Our target is a helix-turn-helix transcriptional regulator from Gluconobacter. The site we are looking at spans a helical face and a neighbouring pair of strands joined by a short loop, and the binder is an antibody Fv. Nothing here is measured: the structures and the effects on binding are all computed predictions.

Here is the target: MGEALEQLLTAQEVADKLRTTPSNLYRKIKAGKFPAPIQLSIRCVRWRESDVVEWLNNLPTSVPSEADLELA

And here is the starting design: VH: QVQLVQSGAEVKKPGSSVKVSCKASGGTFDDYIIHWVRQAPGQGLEWMGGINPIFGRTDYNQRFKGRVTITADESTSTAYMELSSLRSEDTAVYYCARDPALDGHRHGFDYWGQGTLVTVSS VL: DIVMTQTPLSLSVTPGQPASISCRSSQSLLGSDGKNELHWYLQKPGQSPQLLIYFASNRYSGVPDRFSGSGSGTDFTLKISRVEAEDVGVYYCMQAVGIIVTFGQGTKLEIK

The predicted pose of the binder on its target:
């Protein structure tokens, strides 16, 4: 079996997976609380799916932080 | 009720610079790319460049290489375009336009400023 | 740069008759998401451009259904099924698939 290519996600796709909006996502990025995207151009930013999954897996599972609540 | 309101008309001498402002209201400034498009009298539309306000990234049309600088001030929801070393050929109406690509709802340039006439004459 | 070529550059139409404007690009406008990054604008006399059609075929909010867009890859068409007096102005196609955004030359629509 060959290796699957890493999927790149748009801001809307990331926001949908996290049940938030692109606006909230960008606020998190500006605060350093979400992975920065790959910038292909001024109009085109993408995330590696693995980076989003890694971020999610490193969130605390018992009590969300104040910053995590802002994302939702 | 998104609005892009541009600064007023300017008359400039050759060799000088002009800085046109574009104030956004009715939305979150950082969610949108601001583009600058100019139109010489009787001519078509020419893209000059744009700015991604989240990261400060700019892309420019190479025709203006080194003469155009696009910036943004998040605190005032205002984008700026500065064109240096002005020539008579730079006489045009300069538009700012909003690109919702960062909002995740790509629609082309959905809102445009009213335009700013810049006249370059001796 | 992707060159955008519109034809015709000018047309004069009897009210109530159809109009068709062609836009051809020097490269495919198909983006990685499978959408054609081709948009149509109308600039009415004395006004800023306004968005009509995005992604080749989607009407922007408030645009009458007599406007339609079609095409893929390098060849695109804007159609007006019944031209009205308010449709006068210059129509531009625009590509945004690349880093550099480019417009067609414009097509001036007049009523005769």
């Amino acid at each position: 079996m060959g290796e699957a290519l890493e999927q790149l996600l748009t801001a809307q796709e990331v926001a949908d997976k996290l049940r938030t909006t692109p606006s909230n996502l960008y606020r998190k990025i500006k605060a350093g609380k979400f992975p920065a995207p790959i910038q292909l151009s001024i109009r085109c930013v993408r995330w590696r799916e693995s980076d989003v999954v890694e971020w999610l897996n490193n969130l605390p599972t018992s009590v969300p932080s104040e910053a995590d609540l802002e994302l939702a | 009720q998104v609005q892009l309101v541009q600064s007023g008309a300017e008359v400039k001498k050759p060799g000088s610079s002009v800085k046109v402002s574009c104030k956004a209201s009715g939305g979150t400034f950082d969610d949108y790319i601001i583009h600058w498009v100019r139109q010489a009298p009787g001519q078509g539309l020419e893209w000059m460049g744009g700015i991604n306000p989240i990261f400060g990234r700019t892309d420019y049309n190479q025709r203006f290489k080194g003469r155009v600088t696009i910036t943004a001030d998040e605190s005032t929801s205002t984008a700026y375009m500065e064109l240096s070393s002005l020539r008579s050929e730079d006489t045009a109406v300069y538009y700012c336009a909003r690109d919702p690509a960062l909002d995740g709802h790509r629609h082309g340039f959905d809102y445009w400023g009213q335009g700013t006439l810049v006249t370059v004459s001796s | 740069d992707i060159v955008m070529t519109q034809t015709p550059l000018s047309l004069s139409v009897t009210p109530g008759q159809p109009a068709s404007i062609s836009c051809r690009s020097s490269q495919s406008l198909l983006g990685s998401d499978g959408k054609n990054e081709l948009h149509w604008y109308l600039q009415k006399p004395g006004q800023s451009p306004q968005l009509l059609i995005y992604f080749a075929s989607n009407r922007y909010s408030g645009v009458p259904d007599r406007f339609s867009g079609s095409g893929s890859g390098t060849d695109f068409t804007l159609k007006i099924s019944r031209v009205e007096a308010e449709d006068v102005g210059v129509y531009y196609c625009m590509q945004a698939v690349g880093i550099i955004v480019t417009f067609g030359q414009g097509t001036k629509l007049e009523i005769k």

H: and L: mark the antibody's heavy and light chains, each numbered sequentially, and residues without a prefix belong to the target.

At the outset, H:Asp30, H:Asp31 and H:Ile54 meet the helical face at Lys30, Ser23 and Tyr26, respectively. The loop presents Ile42, which CDR-H2 gathers around, and Arg43, which forms salt bridges with H:Asp99 and L:Glu37. We compare each trial with the best design so far, which we call the baseline.

Trial 1, H:Thr28Ile + H:Asp103Asn, ranks far higher than the start. In CDR-H1, the threonine has no lasting contact, while isoleucine grazes Ser23 and Arg27. In CDR-H3, the aspartate brushes Gln12 and Pro22, and asparagine brushes Pro22, Ser23 and Tyr26. Such faint contacts suggest an indirect benefit: H:Asp31 gains a salt bridge to Arg27, H:Phe55 reaches Tyr26, and H:Leu102 reaches Arg43. We cannot divide the credit, and both mutations enter the baseline.

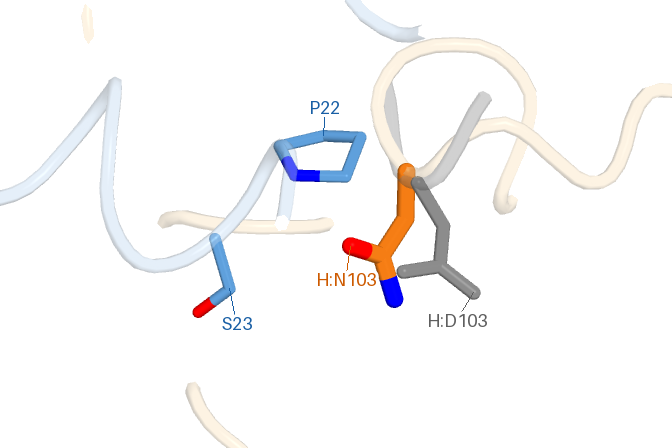
H:Asp103Asn is shown beside Pro22 and Ser23, with the old side chain gray, the new one orange and the target's residues blue. These views use one predicted model apiece and draw its polar contacts as dashes; the text goes by what most predictions agree on, which may be fewer bonds.

Trial 2, H:Ile28Asn, is predicted to impair binding. The light contact with Ser23 and Arg27 disappears, so a nonpolar side chain may suit this edge of the site better than a polar one. Isoleucine stays.

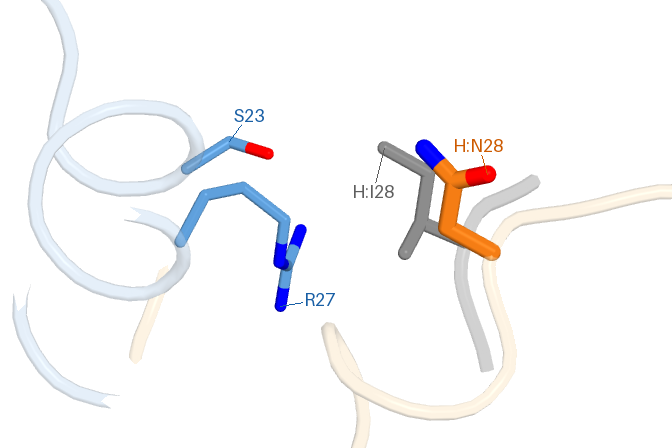
H:Ile28Asn is shown with Ser23 and Arg27.

In trial 3 we have H:Leu102Val, and it ranks far lower. This CDR-H3 leucine lies against Tyr26, Arg43 and Val45, and its backbone hydrogen-bonds to Tyr26. Valine keeps only the packing against Tyr26. Being shorter and branched nearer the backbone, it probably cannot span helix and strand as leucine does.

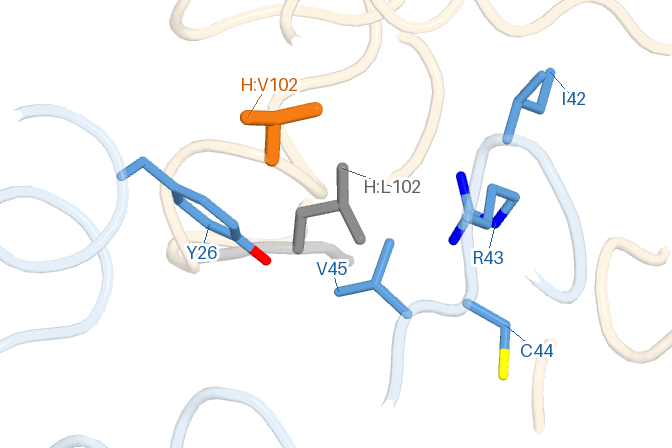
H:Leu102Val appears among Tyr26, Arg43 and Val45.

Trial 4 brings H:Asp59Thr, in CDR-H2, which is predicted to destabilize the complex greatly. Both side chains touch Ile42, but only aspartate hydrogen-bonds to its backbone. H:Asn52 also lets go of Ile42, and H:Asp31 loses its bridge to Arg27. The aspartate's bond may help position its neighbours, and the baseline retains it.

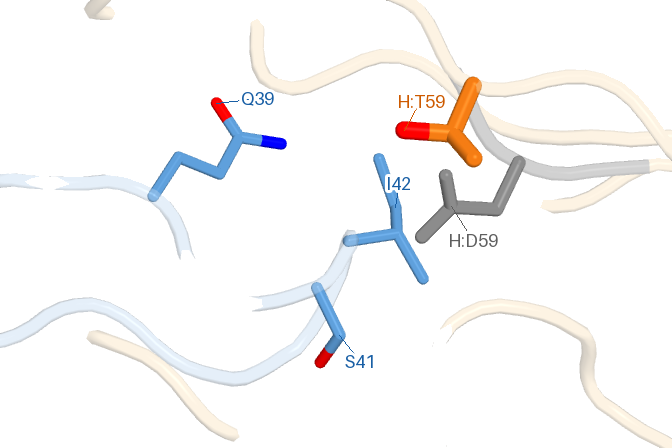
H:Asp59Thr is drawn with Gln39, Ser41 and Ile42.

With H:His35Trp, trial 5 ranks far below the baseline. The CDR-H1 histidine rests against Arg43, and tryptophan reaches Ile42 as well. Meanwhile H:Phe55 loses Val45 and H:Leu102 loses Arg43, as though the larger ring pushes the target's loop out of place. We keep histidine.

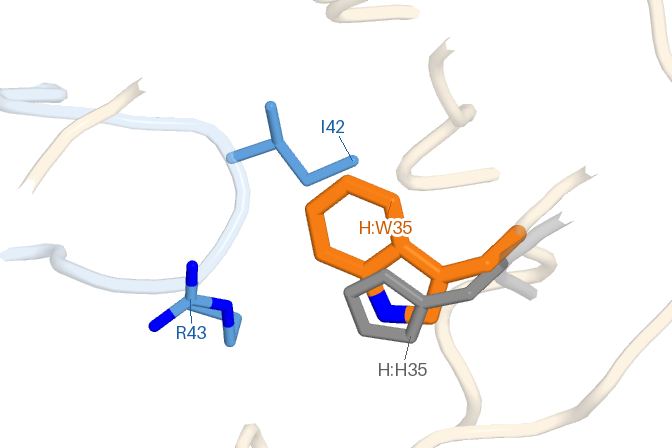
H:His35Trp sits next to Ile42 and Arg43.

Trial 6, H:Asn52Leu + H:Gly104Glu, is predicted to improve binding. In CDR-H2, leucine still lies against Ile42 but gives up asparagine's bond to that residue's backbone. In CDR-H3, where glycine has no steady partner, glutamate settles against Thr21 and Pro22 and hydrogen-bonds to both the backbone and side chain of Ser23. Ser23 also trades its bond with H:Asp31 for one with H:Asn103. A carboxylate suits the exposed amides at the start of a helix, which is a plausible explanation, although neither mutation is tested alone. Both carry forward.

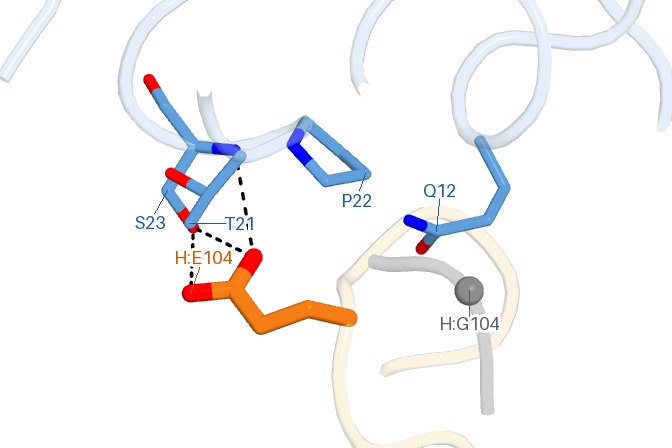
H:Gly104Glu is shown with Gln12, Thr21, Pro22 and Ser23.

Trial 7, H:Asn103Thr, ranks higher and becomes the baseline. Asparagine's hydrogen bond to Ser23 goes, and threonine merely skims Pro22. Elsewhere H:Ile54 gains Lys30, while H:Ala101 stops packing against Arg43 and H:Leu102 against Tyr26. These contacts do not readily explain the gain.

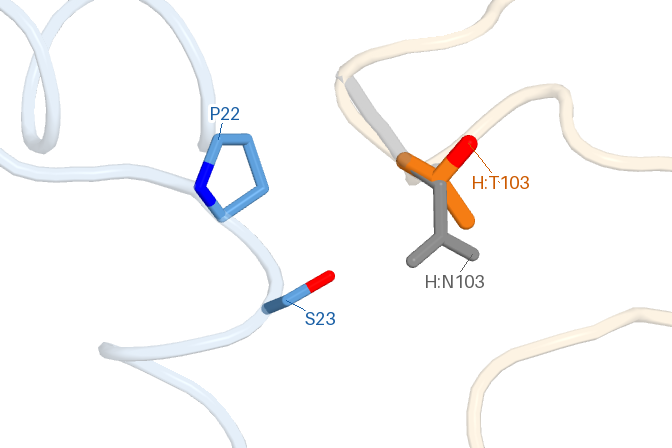
H:Asn103Thr appears beside Pro22 and Ser23.

H:Leu102Trp, in trial 8, is predicted to impair binding severely. Tryptophan keeps Val45, leans on Tyr26 and bonds to the backbone of Ile42. However, leucine's contact with Arg43 and its backbone bond to Tyr26 are gone, as is the bond from H:Glu104 to the Ser23 backbone. The extra bulk probably shifts CDR-H3, and leucine stays.

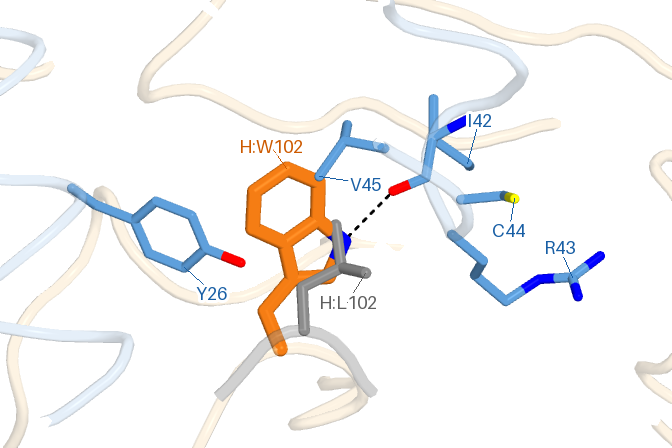
H:Leu102Trp is drawn among Tyr26, Ile42, Arg43 and Val45.

Trial 9, H:Ile33Val, leaves the ranking essentially unchanged. This CDR-H1 isoleucine touches Ile42 and Arg43, whereas valine touches only Ile42. H:His35 and H:Ala101 pick up contact with Arg43, perhaps in compensation, though L:Ala96 stops packing there. The baseline keeps isoleucine.

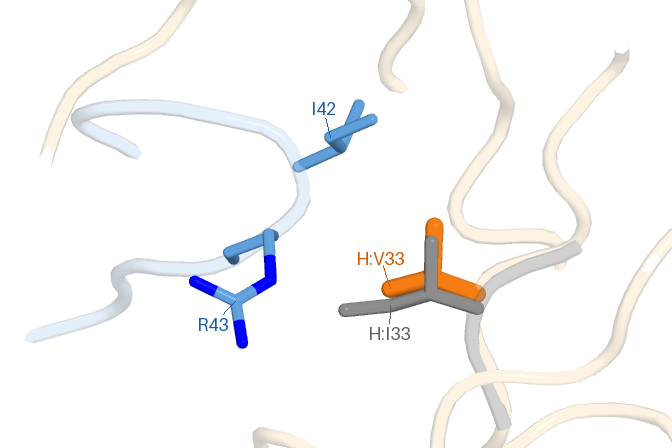
H:Ile33Val is shown with Ile42 and Arg43.

For trial 10, H:Asp59Pro, the prediction is a much less stable complex. Proline still meets Ile42, but lacks aspartate's contact with Ser41 and its bond to the Ile42 backbone. H:Leu52 loses Ile42 too, and H:Phe55 loses Gln39. Besides removing a hydrogen bond, proline may distort the antibody's own backbone. It is set aside.

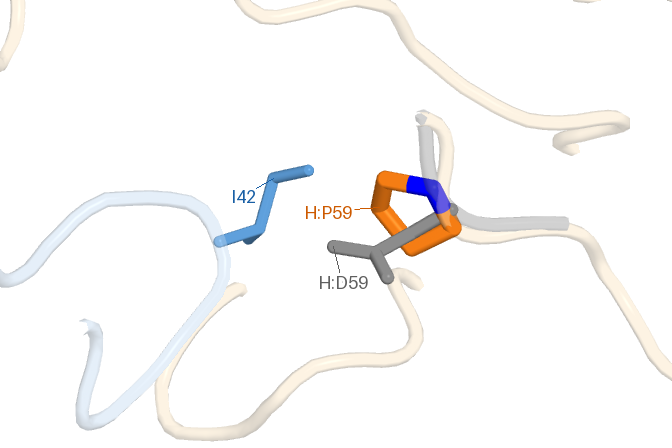
H:Asp59Pro appears beside Ile42, with the old binder laid onto the new pose.

Trial 11, H:Asp59Gly, ranks lower. Glycine leaves only a glancing contact with Ile42, with no hydrogen bond, and H:Arg57 loses its bond to the Leu40 backbone. The penalty is milder than with threonine or proline, possibly because glycine drops the bond without adding an awkward shape. Aspartate remains.

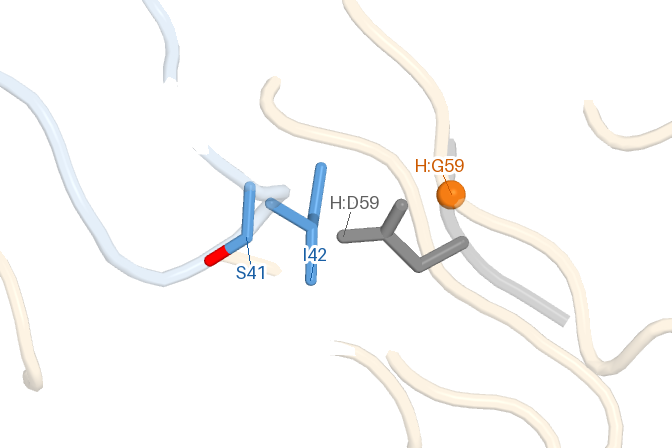
H:Asp59Gly is drawn with Ser41 and Ile42.

Trial 12 combines H:Gly50Gln + L:Ser32Arg and is predicted to destabilize the complex sharply. In CDR-H2, glutamine presses on Ile42, which glycine hardly reaches. In CDR-L1, serine's faint touch on Arg46 gives way to arginine lying against Leu40. But H:Ile33 and H:Leu52 lose Ile42, and the bridge from H:Asp30 to Lys30 breaks. Either larger residue could be displacing the target, and neither is kept.

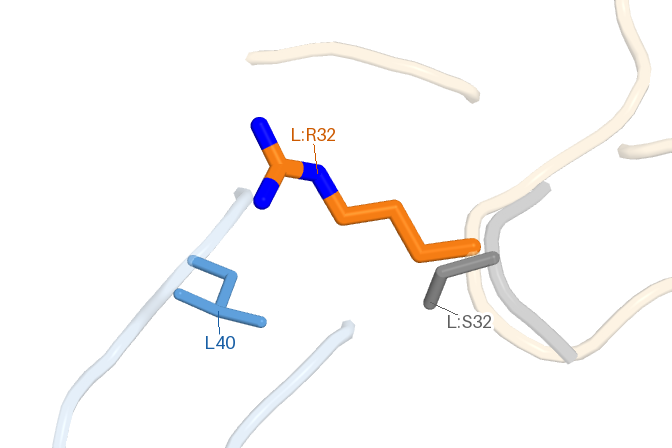
L:Ser32Arg appears beside Leu40, with the old binder superimposed on the new pose.

Trial 13, H:Asp99Glu + H:Leu102Val, ranks far lower, leaving the baseline as it is. Glutamate preserves the CDR-H3 salt bridge to Arg43 and adds packing there. Valine exchanges Arg43 and Val45 for Pro22 and Tyr26, and again lacks the backbone bond to Tyr26. Given trial 3, valine could account for the drop, so the glutamate's effect remains open.

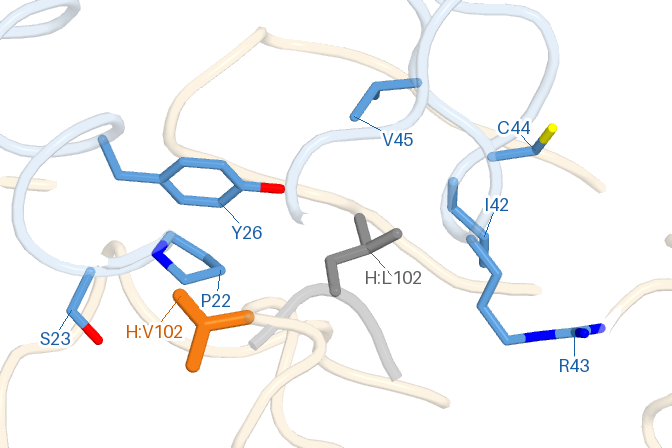
H:Leu102Val is shown among Pro22, Tyr26, Arg43 and Val45.

In trial 14, H:Ile54Trp + H:Arg57Thr is predicted to impair binding. Tryptophan adds Ile29 to isoleucine's partners, Tyr26 and Lys30. Threonine keeps Ile42 and bonds to Gln39, but forfeits arginine's contact with Ser41 and its bonds to the Gln39 and Leu40 backbone. Between them in CDR-H2, H:Phe55 loses Tyr26, Ile29 and Val45. Crowding, lost bonds or both may be responsible, and neither mutation carries forward.

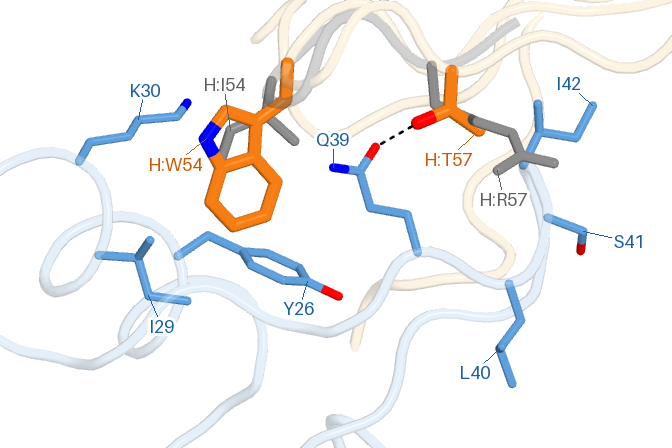
H:Ile54Trp + H:Arg57Thr is drawn with Tyr26, Ile29, Lys30 and Gln39 through Ile42.

Trial 15, H:Asp59Glu + H:Asp99Gly, ranks far below the baseline. Beforehand, H:Asp59 holds Ser41 and Ile42, and H:Asp99 pairs with Arg43. The variant cannot be placed reliably on the target, so we have no new contacts to interpret. Disturbing both holds on the same loop is a possible cause.

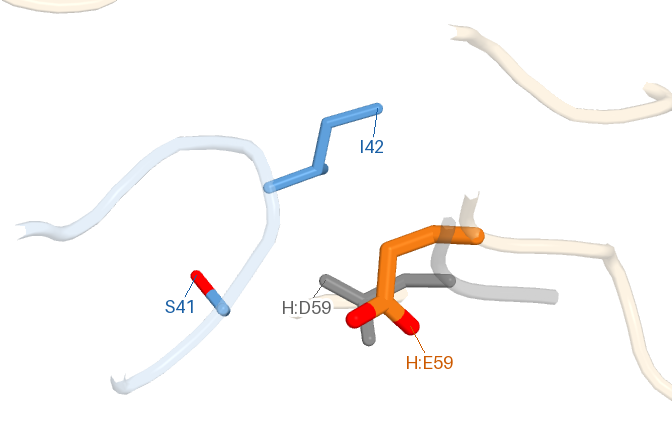
H:Asp59Glu is shown with Ser41 and Ile42.

The best design overall is therefore the one from trial 7, carrying H:Thr28Ile + H:Asn52Leu + H:Asp103Thr + H:Gly104Glu. It ranks far higher than the start, and its interface is predicted with confidence.

Here is its sequence: VH: QVQLVQSGAEVKKPGSSVKVSCKASGGIFDDYIIHWVRQAPGQGLEWMGGILPIFGRTDYNQRFKGRVTITADESTSTAYMELSSLRSEDTAVYYCARDPALTEHRHGFDYWGQGTLVTVSS VL: DIVMTQTPLSLSVTPGQPASISCRSSQSLLGSDGKNELHWYLQKPGQSPQLLIYFASNRYSGVPDRFSGSGSGTDFTLKISRVEAEDVGVYYCMQAVGIIVTFGQGTKLEIK

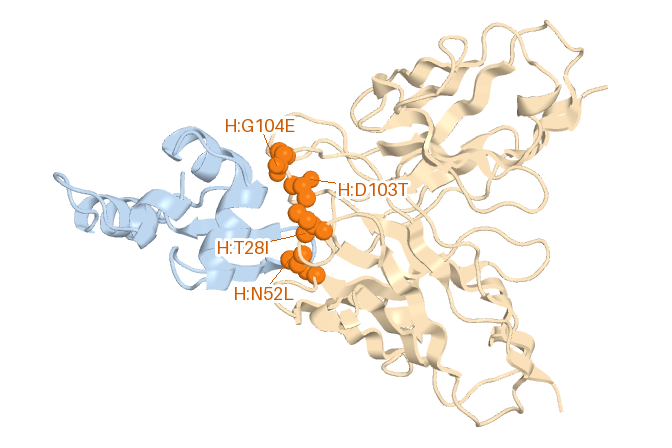
The whole complex has the target in pale blue and the binder in pale orange, with side chains that differ from the start as orange spheres.

So what does this target want? At its loop, the predictions favor aspartate at H:59, bonding to the Ile42 backbone, and a nonpolar side chain at H:33, where isoleucine and valine do about equally well. The preferred design also flanks Arg43 with H:Asp99 and L:Glu37 and holds the strand's backbone with H:Arg57, though none of these is varied alone.

Between helix and strands, they favor leucine at H:102 over a smaller or larger residue, with room for the ring of H:Phe55. On the helical face, they favor a design with acids near Ser23, Arg27 and Lys30, supplied by H:Glu104, H:Asp31, H:Asp30 and H:Glu74, along with isoleucine at H:28 and threonine at H:103.

They argue against replacing H:Asp59, resizing H:Leu102 or adding bulk around Ile42 and Arg43. In these models, a larger side chain there often gains a contact of its own while its neighbours lose theirs.